An exposed strand edge poses a double chemical problem: its backbone offers hydrogen bonds in a fixed geometry, while its side chains mix greasy and charged groups within a short distance. The site on this Thermotogae phosphoesterase presents two such strands and their flanking loops to a 63-residue minibinder. Every structure and every effect on binding described here is a computational judgment of a modelled interface, and none is measured.

Target sequence: MKWMIMSDSHDNMARIAEAVSLAIDREVDVLFHCGDLVSPFAARELLRFSGELHVVIGNNDGELLGLKSVLGNSLIKGPKEIEVNGHRVILMHEPFGLKDTIRGAFLLYGHTHNLDIRLDSSPVIVNPGESCGYLTGRPTVVIIDPNNLKYELIELE

Starting binder: SPPPRRVKIRLERDGRRRSIPVRAANITVERDGRGRVTIRIDDDSRILLRARYDVRIEPLPEQ

Modelled complex:
């Protein structure tokens, strides 16, 4: 079982296309985008991924009607808890802080553009960093097996 | 094999630093002929970088 976690792609179409191609090549089953995808064009690129897709609304996702038209039920207003492959997943773009621990869940978030990978905690916490590379110069995605927490942190071109 | 412990993998390139806390017994840093870095964490997990990075492994306090 493989999940890809990405975030903050900010209409960098080349990096989004690369991430989707990587998800296909690595046989990813579920793709999470933790927000700030921005345009419906970027959303159409994500739809090249044919597996299960969850996209959280970020603070720069202003074209909501367009995004909803493209993504349908894959578009999520966070914070929201869903169940994916028998795992509890809490999706949000902007973190509310870590005072409210939800044991046994995955907490996936974005917004900060900074990596935050904490696999020995409860919840398991993943911020995949930014896929755009605009703020850090380090465009990244995470691929993880949710059952054993084996992962790859992958720098995009 | 040593027991797993908390460490920080520090990545530095072009004056910018990024740190990733992990729990690991063994960490291996490999570089290919183009300077791309692969970091293996207990043979289970990997960090795949496309550029040359300075990599440091530093201890962290246990949680």
């Amino acid at each position: 079982m493989k999940w890809m976690i990405m975030s903050d792609s900010h209409d960098n179409m080349a990096r989004i296309a690369e991430a989707v191609s990587l998800a296909i090549d690595r046989e990813v089953d579920v793709l999470f985008h933790c927000g700030d995808l921005v345009s419906p064009f970027a959303a159409r690129e994500l739809l090249r991924f044919s597996g299960e897709l969850h996209v959280v609304i970020g603070n720069n996702d202003g074209e909501l009607l367009g995004l909803k038209s493209v993504l349908g039920n894959s578009l999520i207003k966070g914070p929201k808890e869903i169940e994916v492959n028998g795992h509890r997943v809490i999706l949000m773009h902007e973190p509310f802080g870590l005072k409210d621990t939800i044991r046994g869940a995955f907490l996936l978030y974005g917004h900060t553009h900074n990596l935050d990978i904490r696999l020995d905690s409860s919840p398991v916490i993943v911020n995949p960093g930014e896929s755009c590379g605009y703020l850090t110069g380090r465009p990244t995605v995470v691929i993880i097996d949710p059952n054993n927490l084996k992962y790859e942190l992958i720098e995009l071109e | 094999s040593p027991p797993p412990r908390r460490v920080k993998i520090r990545l530095e390139r072009d004056g910018r630093r990024r740190s990733i806390p992990v729990r690991a017994a063994n960490i291996t840093v490999e570089r290919d002929g183009r300077g791309r870095v692969t970091i293996r964490i207990d043979d289970d997990s990997r960090i795949l970088l496309r550029a040359r990075y300075d990599v440091r492994i530093e201890p962290l306090p246990e949680q």

Each variant is built on and compared with the reference, the best design so far. All mutations are in the binder; residues numbered above 100 are the target's, as is Arg26.

The first variant is p.Arg6Pro/p.Arg46His/p.Leu49His. Arg6 forms a salt bridge with Asp120, Arg46 forms one with Glu152 and pairs its backbone with Tyr151 and Leu153, and Leu49 grazes Glu155. The predicted binding outlook is strongly negative. No reliable complex emerges; lost salt bridges or a proline in strand 1 could be responsible, but the mutations cannot be separated.

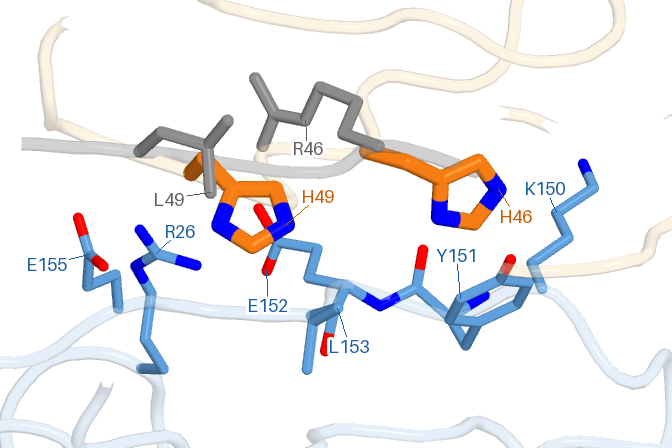
Binder p.Arg46His/p.Leu49His overlaid on the reference pose near target Glu152 and Glu155, with old side chains gray, new ones orange and target residues blue. Throughout, dashed lines are the polar contacts of just the one model drawn; only those that persist from model to model count as bonds in the text.

In p.Arg16Ile/p.Leu48Arg, the original Arg16 hydrogen-bonds to the Thr136 backbone, while Leu48 pairs with Leu153 and Glu155 and rests against Ile154. This binder is predicted to engage the target far less tightly than the reference does. Its placement is uncertain, so contacts cannot show which mutation matters.

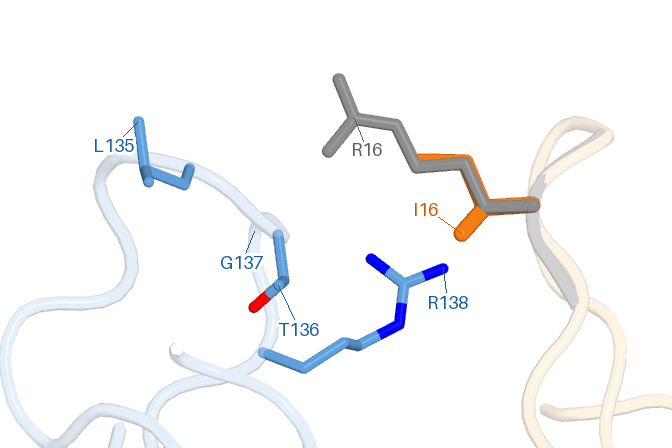
Binder p.Arg16Ile overlaid on the reference pose near target Thr136 and Arg138.

Variant p.Ile47Val/p.Arg50Tyr/p.Tyr53Leu alters strand 5 and the following loop. Ile47 lies against Leu153, Arg50 bonds to Glu155 and Glu157, and Tyr53 hydrogen-bonds to Arg138 and Glu155. The computed effect on binding is a large reduction. No dependable pose results, perhaps because several polar contacts go at once.

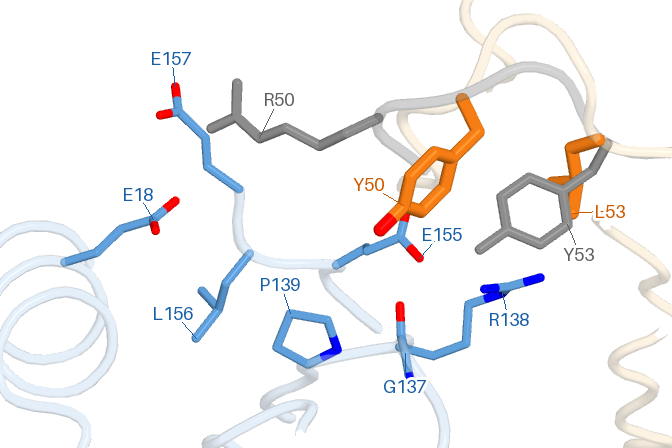
Binder p.Arg50Tyr/p.Tyr53Leu overlaid on the reference pose near target Arg138, Glu155 and Glu157.

Mutation p.Arg23Lys changes a strand 2 residue that forms a salt bridge with Asp120. The predicted outlook is neutral, and the reference stays. Lysine only brushes Asp120, suggesting that this particular bridge contributes little.

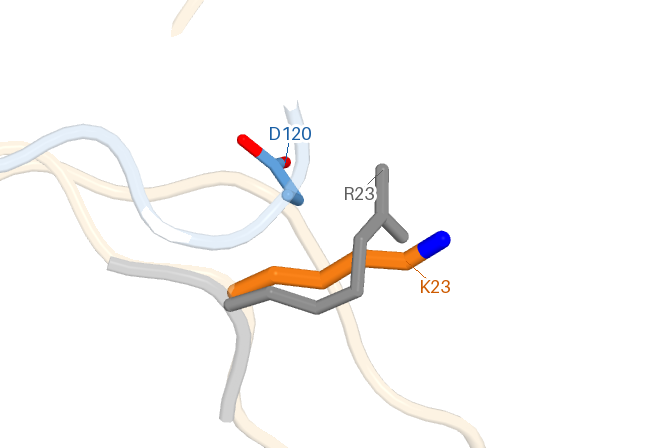
Binder p.Arg23Lys beside target Asp120.

Mutation p.Leu49Arg replaces a strand 5 leucine that scarcely reaches Glu155. The binder is expected to engage far less tightly. It has no reliable pose, which so faint a contact does not explain; leucine may instead support the binder's own fold.

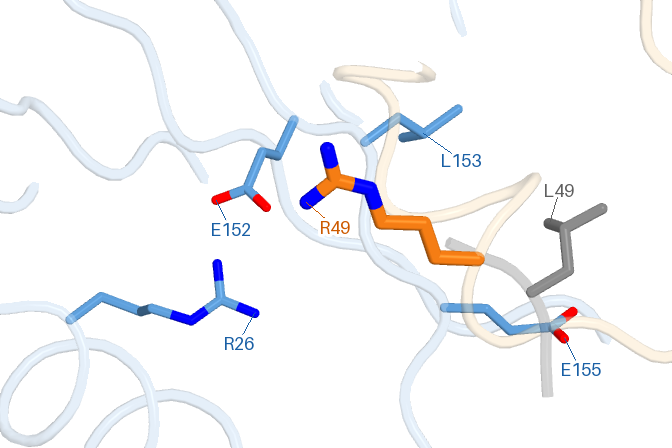
Binder p.Leu49Arg overlaid on the reference pose near target Leu153 and Glu155.

Mutation p.Arg18Asp reverses a charge in strand 2, where Arg18 lies against Leu115 and Arg138 and hydrogen-bonds to Thr136 and the Arg138 backbone. The predicted effect is a large improvement. Asp18 forms a salt bridge with Arg138, probably turning repulsion into attraction. This variant becomes the reference.

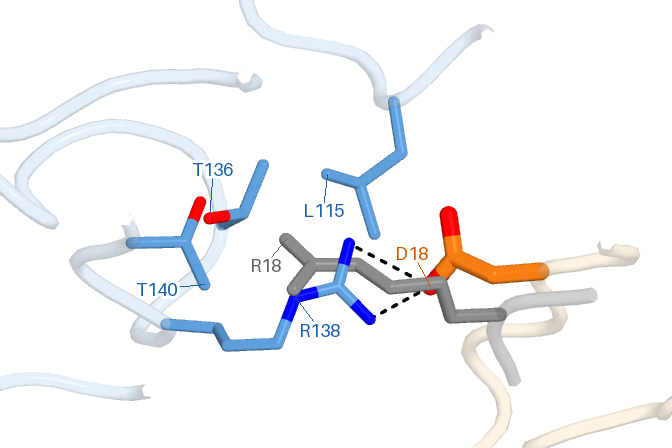
Binder p.Arg18Asp among target Leu115, Thr136 and Arg138.

Variant p.Asp18Trp/p.Arg46Trp replaces the salt-bridge partners of Arg138 and Glu152. Its computed outlook is negative. Trp18 covers Leu115, Arg138 and Thr140, and Trp46 keeps the backbone pairing and touches Glu152. Both bridges disappear, along with Arg23's to Asp120, and aromatic packing apparently does not compensate.

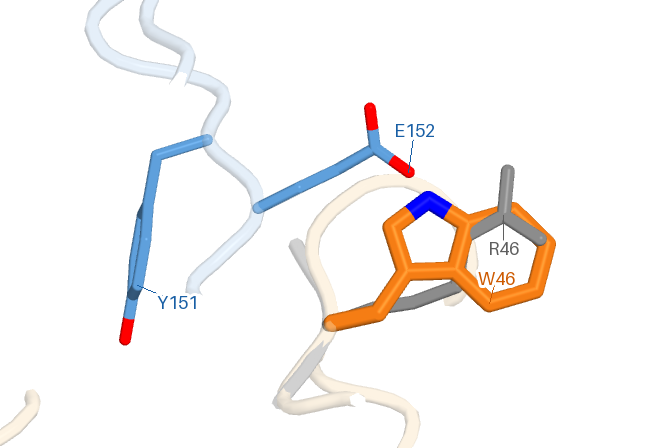
Binder p.Arg46Trp beside target Tyr151 and Glu152.

Next p.Leu48Arg comes alone, at the paired strand 5 position resting on Ile154. The binder is predicted to engage less tightly than the reference. Arg48 keeps the pairing and bridges to Glu152, but approaches target Arg26, while Arg50 and Tyr53 each lose a hydrogen bond to Glu155. Repulsion and a disturbed loop plausibly outweigh the new bridge.

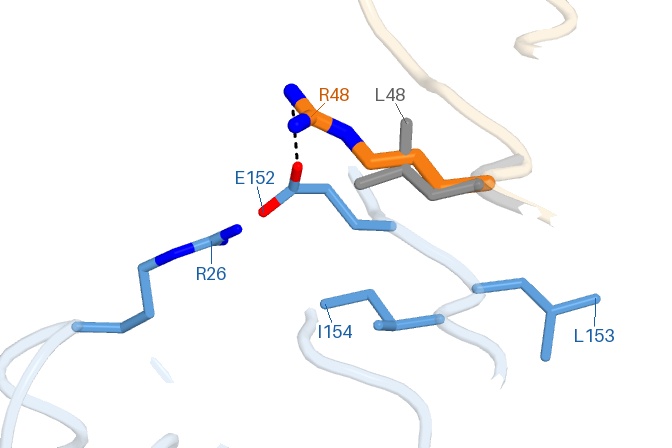
Binder p.Leu48Arg among target Arg26, Glu152 and Ile154.

Mutation p.Gln63Met changes the C-terminal residue, which just grazes Asp120. The modelled effect is neutral, and it is not kept. Methionine is equally peripheral, although Asp18 gains packing against Arg138.

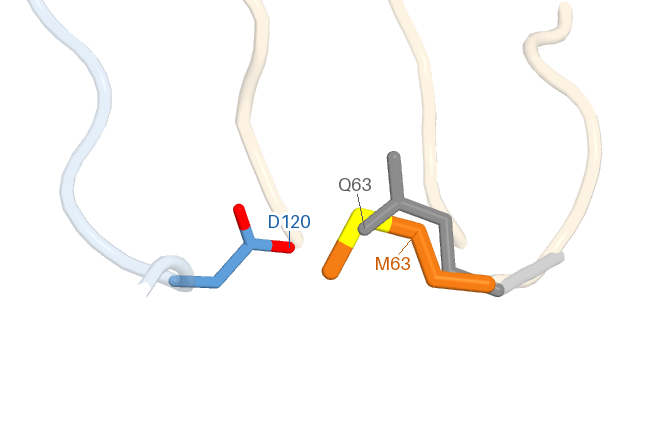
Binder p.Gln63Met beside target Asp120.

In p.Arg13Asn/p.Ile41Leu, both original residues make marginal contacts in the reference: Arg13 in strand 1 with Gly137 and Glu155, and Ile41 in strand 4 with Tyr151. The predicted outlook is negative. Leu41 settles against Tyr151, but Asn13 has no steady contact and the bridge from Asp44 to Lys150 is lost, which may account for the decline.

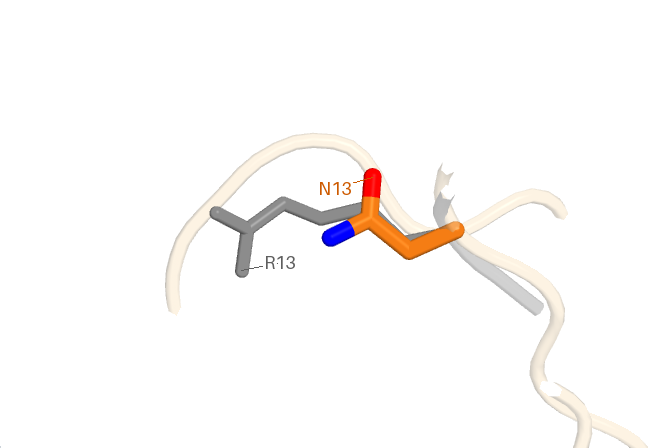
Binder p.Arg13Asn, with the old binder overlaid on the new pose and no target residue close enough to draw.

Variant p.Ile20Met/p.Arg23Asn alters strand 2, where Ile20 lightly touches Ile117, Tyr151 and Leu153, and Arg23 bridges to Asp120. The binder is expected to engage less tightly. Met20 adds no packing and Asn23 loses contact. Since lysine is tolerated at 23, the cost may lie in removing the charge altogether, or in methionine's flexibility.

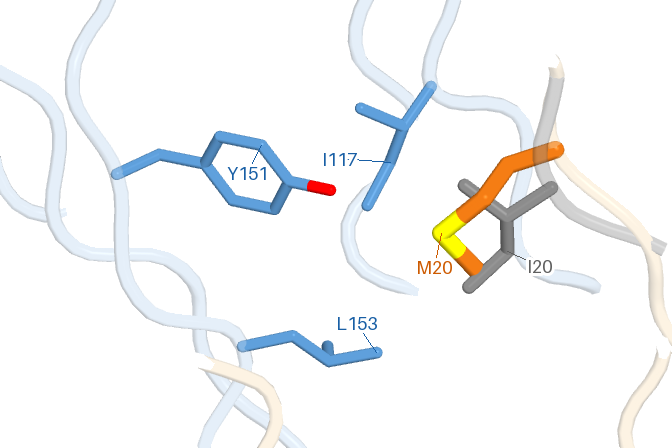
Binder p.Ile20Met facing target Ile117, Tyr151 and Leu153.

Variant p.Asp44Trp/p.Ser45Phe/p.Arg46Leu makes the start of strand 5 hydrophobic. Asp44 bridges to Lys150, Ser45 hydrogen-bonds to the Tyr151 backbone, and Arg46 bridges to Glu152. The computed effect is a large reduction. No trustworthy complex forms, possibly because bulky nonpolar groups suit this charged stretch poorly.

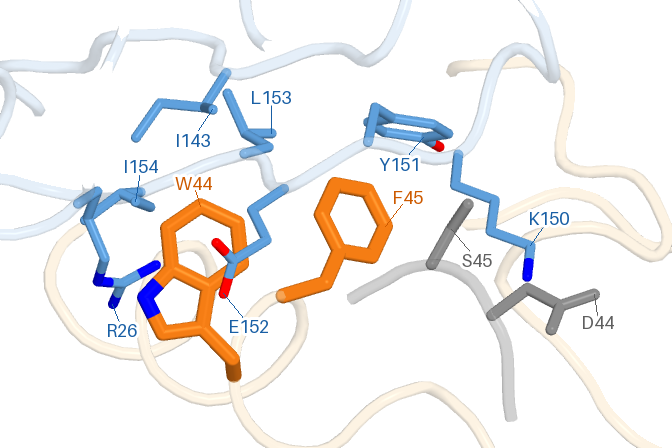
Binder p.Asp44Trp/p.Ser45Phe overlaid on the reference pose near target Lys150, Tyr151 and Glu152.

Variant p.Asp18Pro/p.Arg23His changes the partners of Arg138 and Asp120. The predicted outlook is negative. Pro18 makes no lasting contact and His23 hardly reaches Asp120. This again suggests that the Asp18 bridge matters, although proline may also distort the strand.

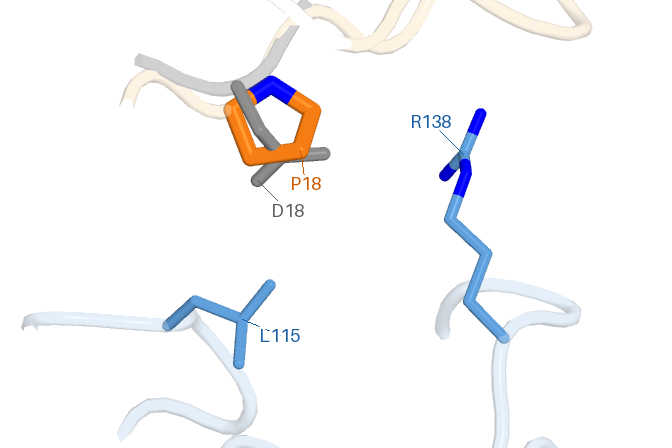
Binder p.Asp18Pro near target Leu115 and Arg138.

In p.Pro21Arg/p.Arg46Ser, the original Pro21 skims Ile117 and Arg118, and Arg46 supplies backbone pairing and the Glu152 bridge. The binder is predicted to engage more tightly, and both mutations enter the reference. Arg21 pairs its backbone with Ile117 and Leu119 and takes over the Asp120 bridge from Arg23, while Ser46 retains only the backbone pairing. The gain probably comes from position 21, which now has the backbone NH that proline lacks, though neither mutation is tested alone.

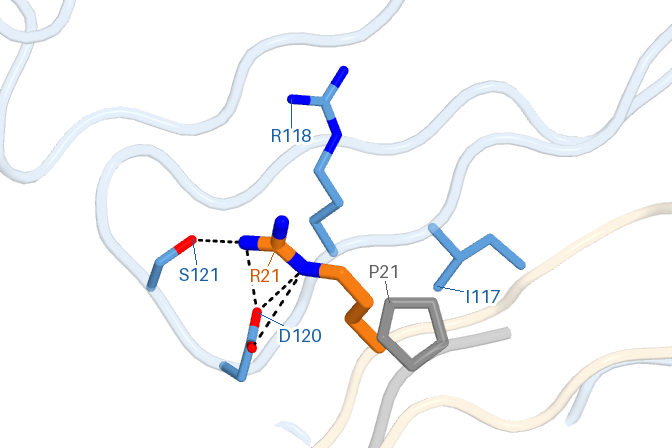
Binder p.Pro21Arg alongside target Ile117, Arg118 and Asp120.

Variant p.Arg21Leu/p.Val22Arg replaces that Asp120 partner and the neighbouring valine, which sits against Leu119 and Tyr151. The modelled effect is a large reduction. Leu21 keeps the backbone pairing but loses Asp120, and Arg22 touches the same residues as valine. The missing bridge, a charge on a greasy surface, or both may be responsible.

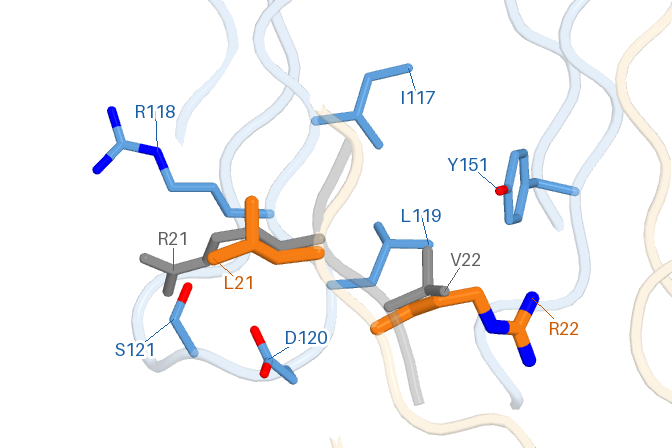
Binder p.Arg21Leu/p.Val22Arg near target Leu119, Asp120 and Tyr151.

In p.Ile20Val/p.Val22Ser/p.Gly33Ala, the original Ile20 contacts Ile117, Val22 contacts Leu119 and Tyr151, and loop residue Gly33 has no steady partner. The predicted outlook is positive, and all three are carried forward. Val20 reaches both Ile117 and Tyr151 and Ser22 stays on Leu119, although Arg50 loses its Glu157 bridge. Smaller side chains may seat strand 2 better, but no single mutation can be credited.

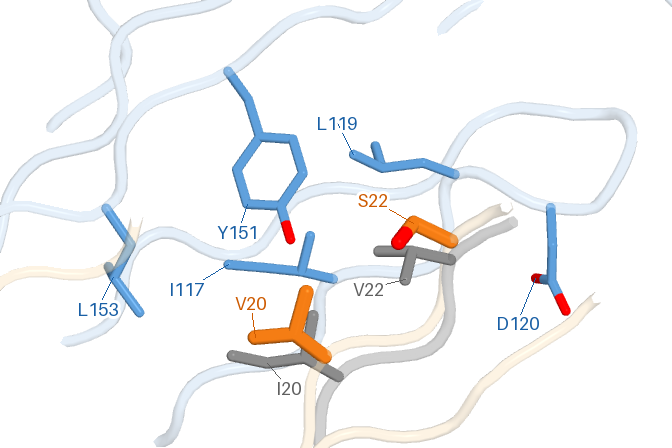
Binder p.Ile20Val/p.Val22Ser facing target Ile117, Leu119 and Tyr151.

Variant p.Ser19Asn/p.Ser45Phe replaces two serines: Ser19 grazes Ile117, and Ser45 hydrogen-bonds to the Tyr151 backbone. The binder is expected to engage far less tightly. Asn19 remains marginal, while Phe45 lies against Lys150 and Tyr151 without the hydrogen bond. A large ring may suit this polar spot poorly, though Asn19 could contribute.

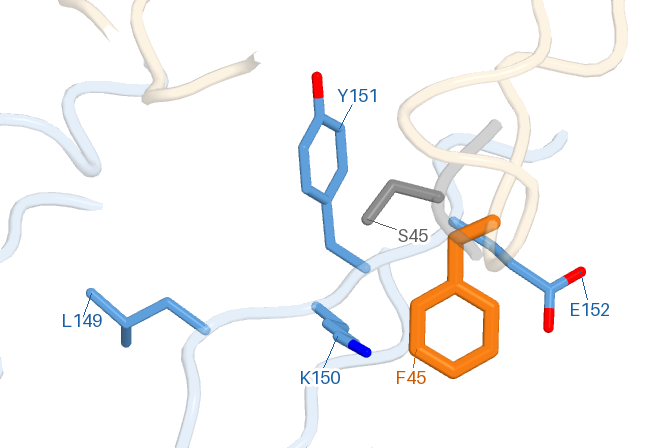
Binder p.Ser45Phe beside target Lys150 and Tyr151.

Variant p.Ser45Gln/p.Ser46Arg changes the same hydrogen-bonding serine and its backbone-paired neighbour. The computed effect is neutral, so the reference stays. Gln45 touches Lys150 and Tyr151 but loses the hydrogen bond, and Arg46 regains Glu152 while nearing target Arg26. Gains and losses may cancel, or each may be small.

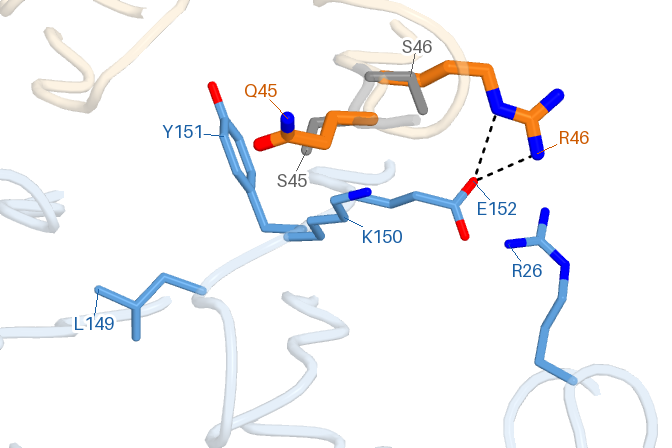
Binder p.Ser45Gln/p.Ser46Arg near target Arg26, Tyr151 and Glu152.

In p.Ser45Leu/p.Leu48Phe/p.Leu49Phe, the original Ser45 bonds to Tyr151, Leu48 pairs with Leu153 and Glu155, and Leu49 brushes Arg138 and Glu155. The predicted outlook is strongly negative. Phe48 stays paired and Phe49 gains packing, but Leu45 makes little contact and Ser46 loses its backbone bond to Tyr151. The added bulk seems to loosen the strand pairing.

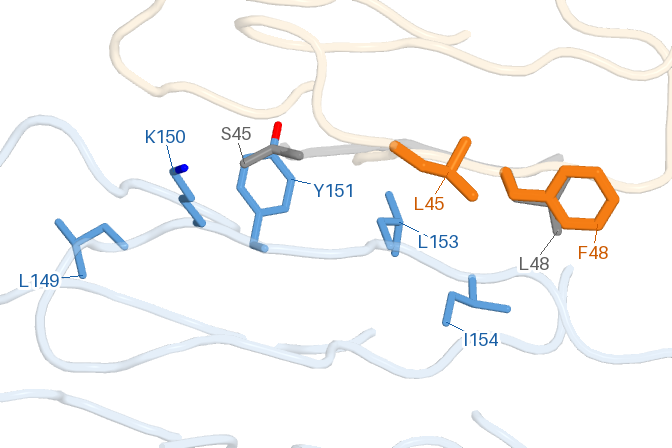
Binder p.Ser45Leu/p.Leu48Phe near target Tyr151, Leu153 and Ile154.

The best design overall carries p.Arg18Asp/p.Ile20Val/p.Pro21Arg/p.Val22Ser/p.Gly33Ala/p.Arg46Ser. Its interface is confidently modelled, and its predicted binding is far better than that of the starting binder.

Final binder: SPPPRRVKIRLERDGRRDSVRSRAANITVERDARGRVTIRIDDDSSILLRARYDVRIEPLPEQ

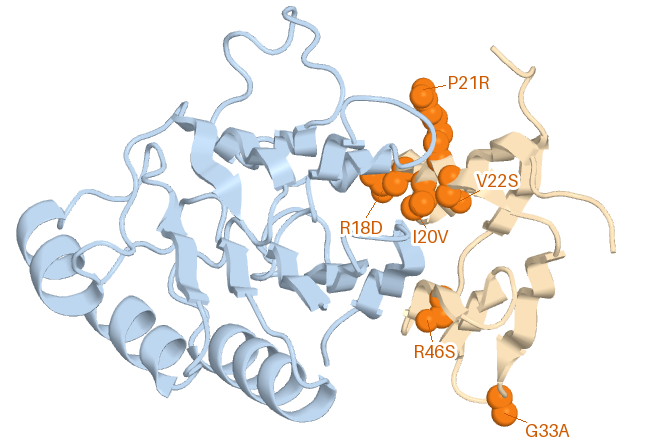
The final complex, with the target pale blue, the binder pale orange and side chains that differ from the start as orange spheres.

The predictions favor a binder that pairs backbone with both target strands: position 21 with Ile117 and Leu119, and positions 46 and 48 with Tyr151, Leu153 and Glu155. Around that frame they favor complementary charges, most clearly aspartate at 18 against Arg138 and, on evidence from combined mutations, arginine at 21 against Asp120 and aspartate at 44 against Lys150.

They also favor modest side chains along the strands: valine at 20, serine at 22, a polar residue at 45 and aliphatic residues at 47 to 49, with Arg50 and Tyr53 retained in the loop. Position 46 accommodates serine or arginine. They disfavor arginine at 18, 48 or 49, proline within the contacting strands, and large hydrophobic groups at 44 to 46, even where these add packing.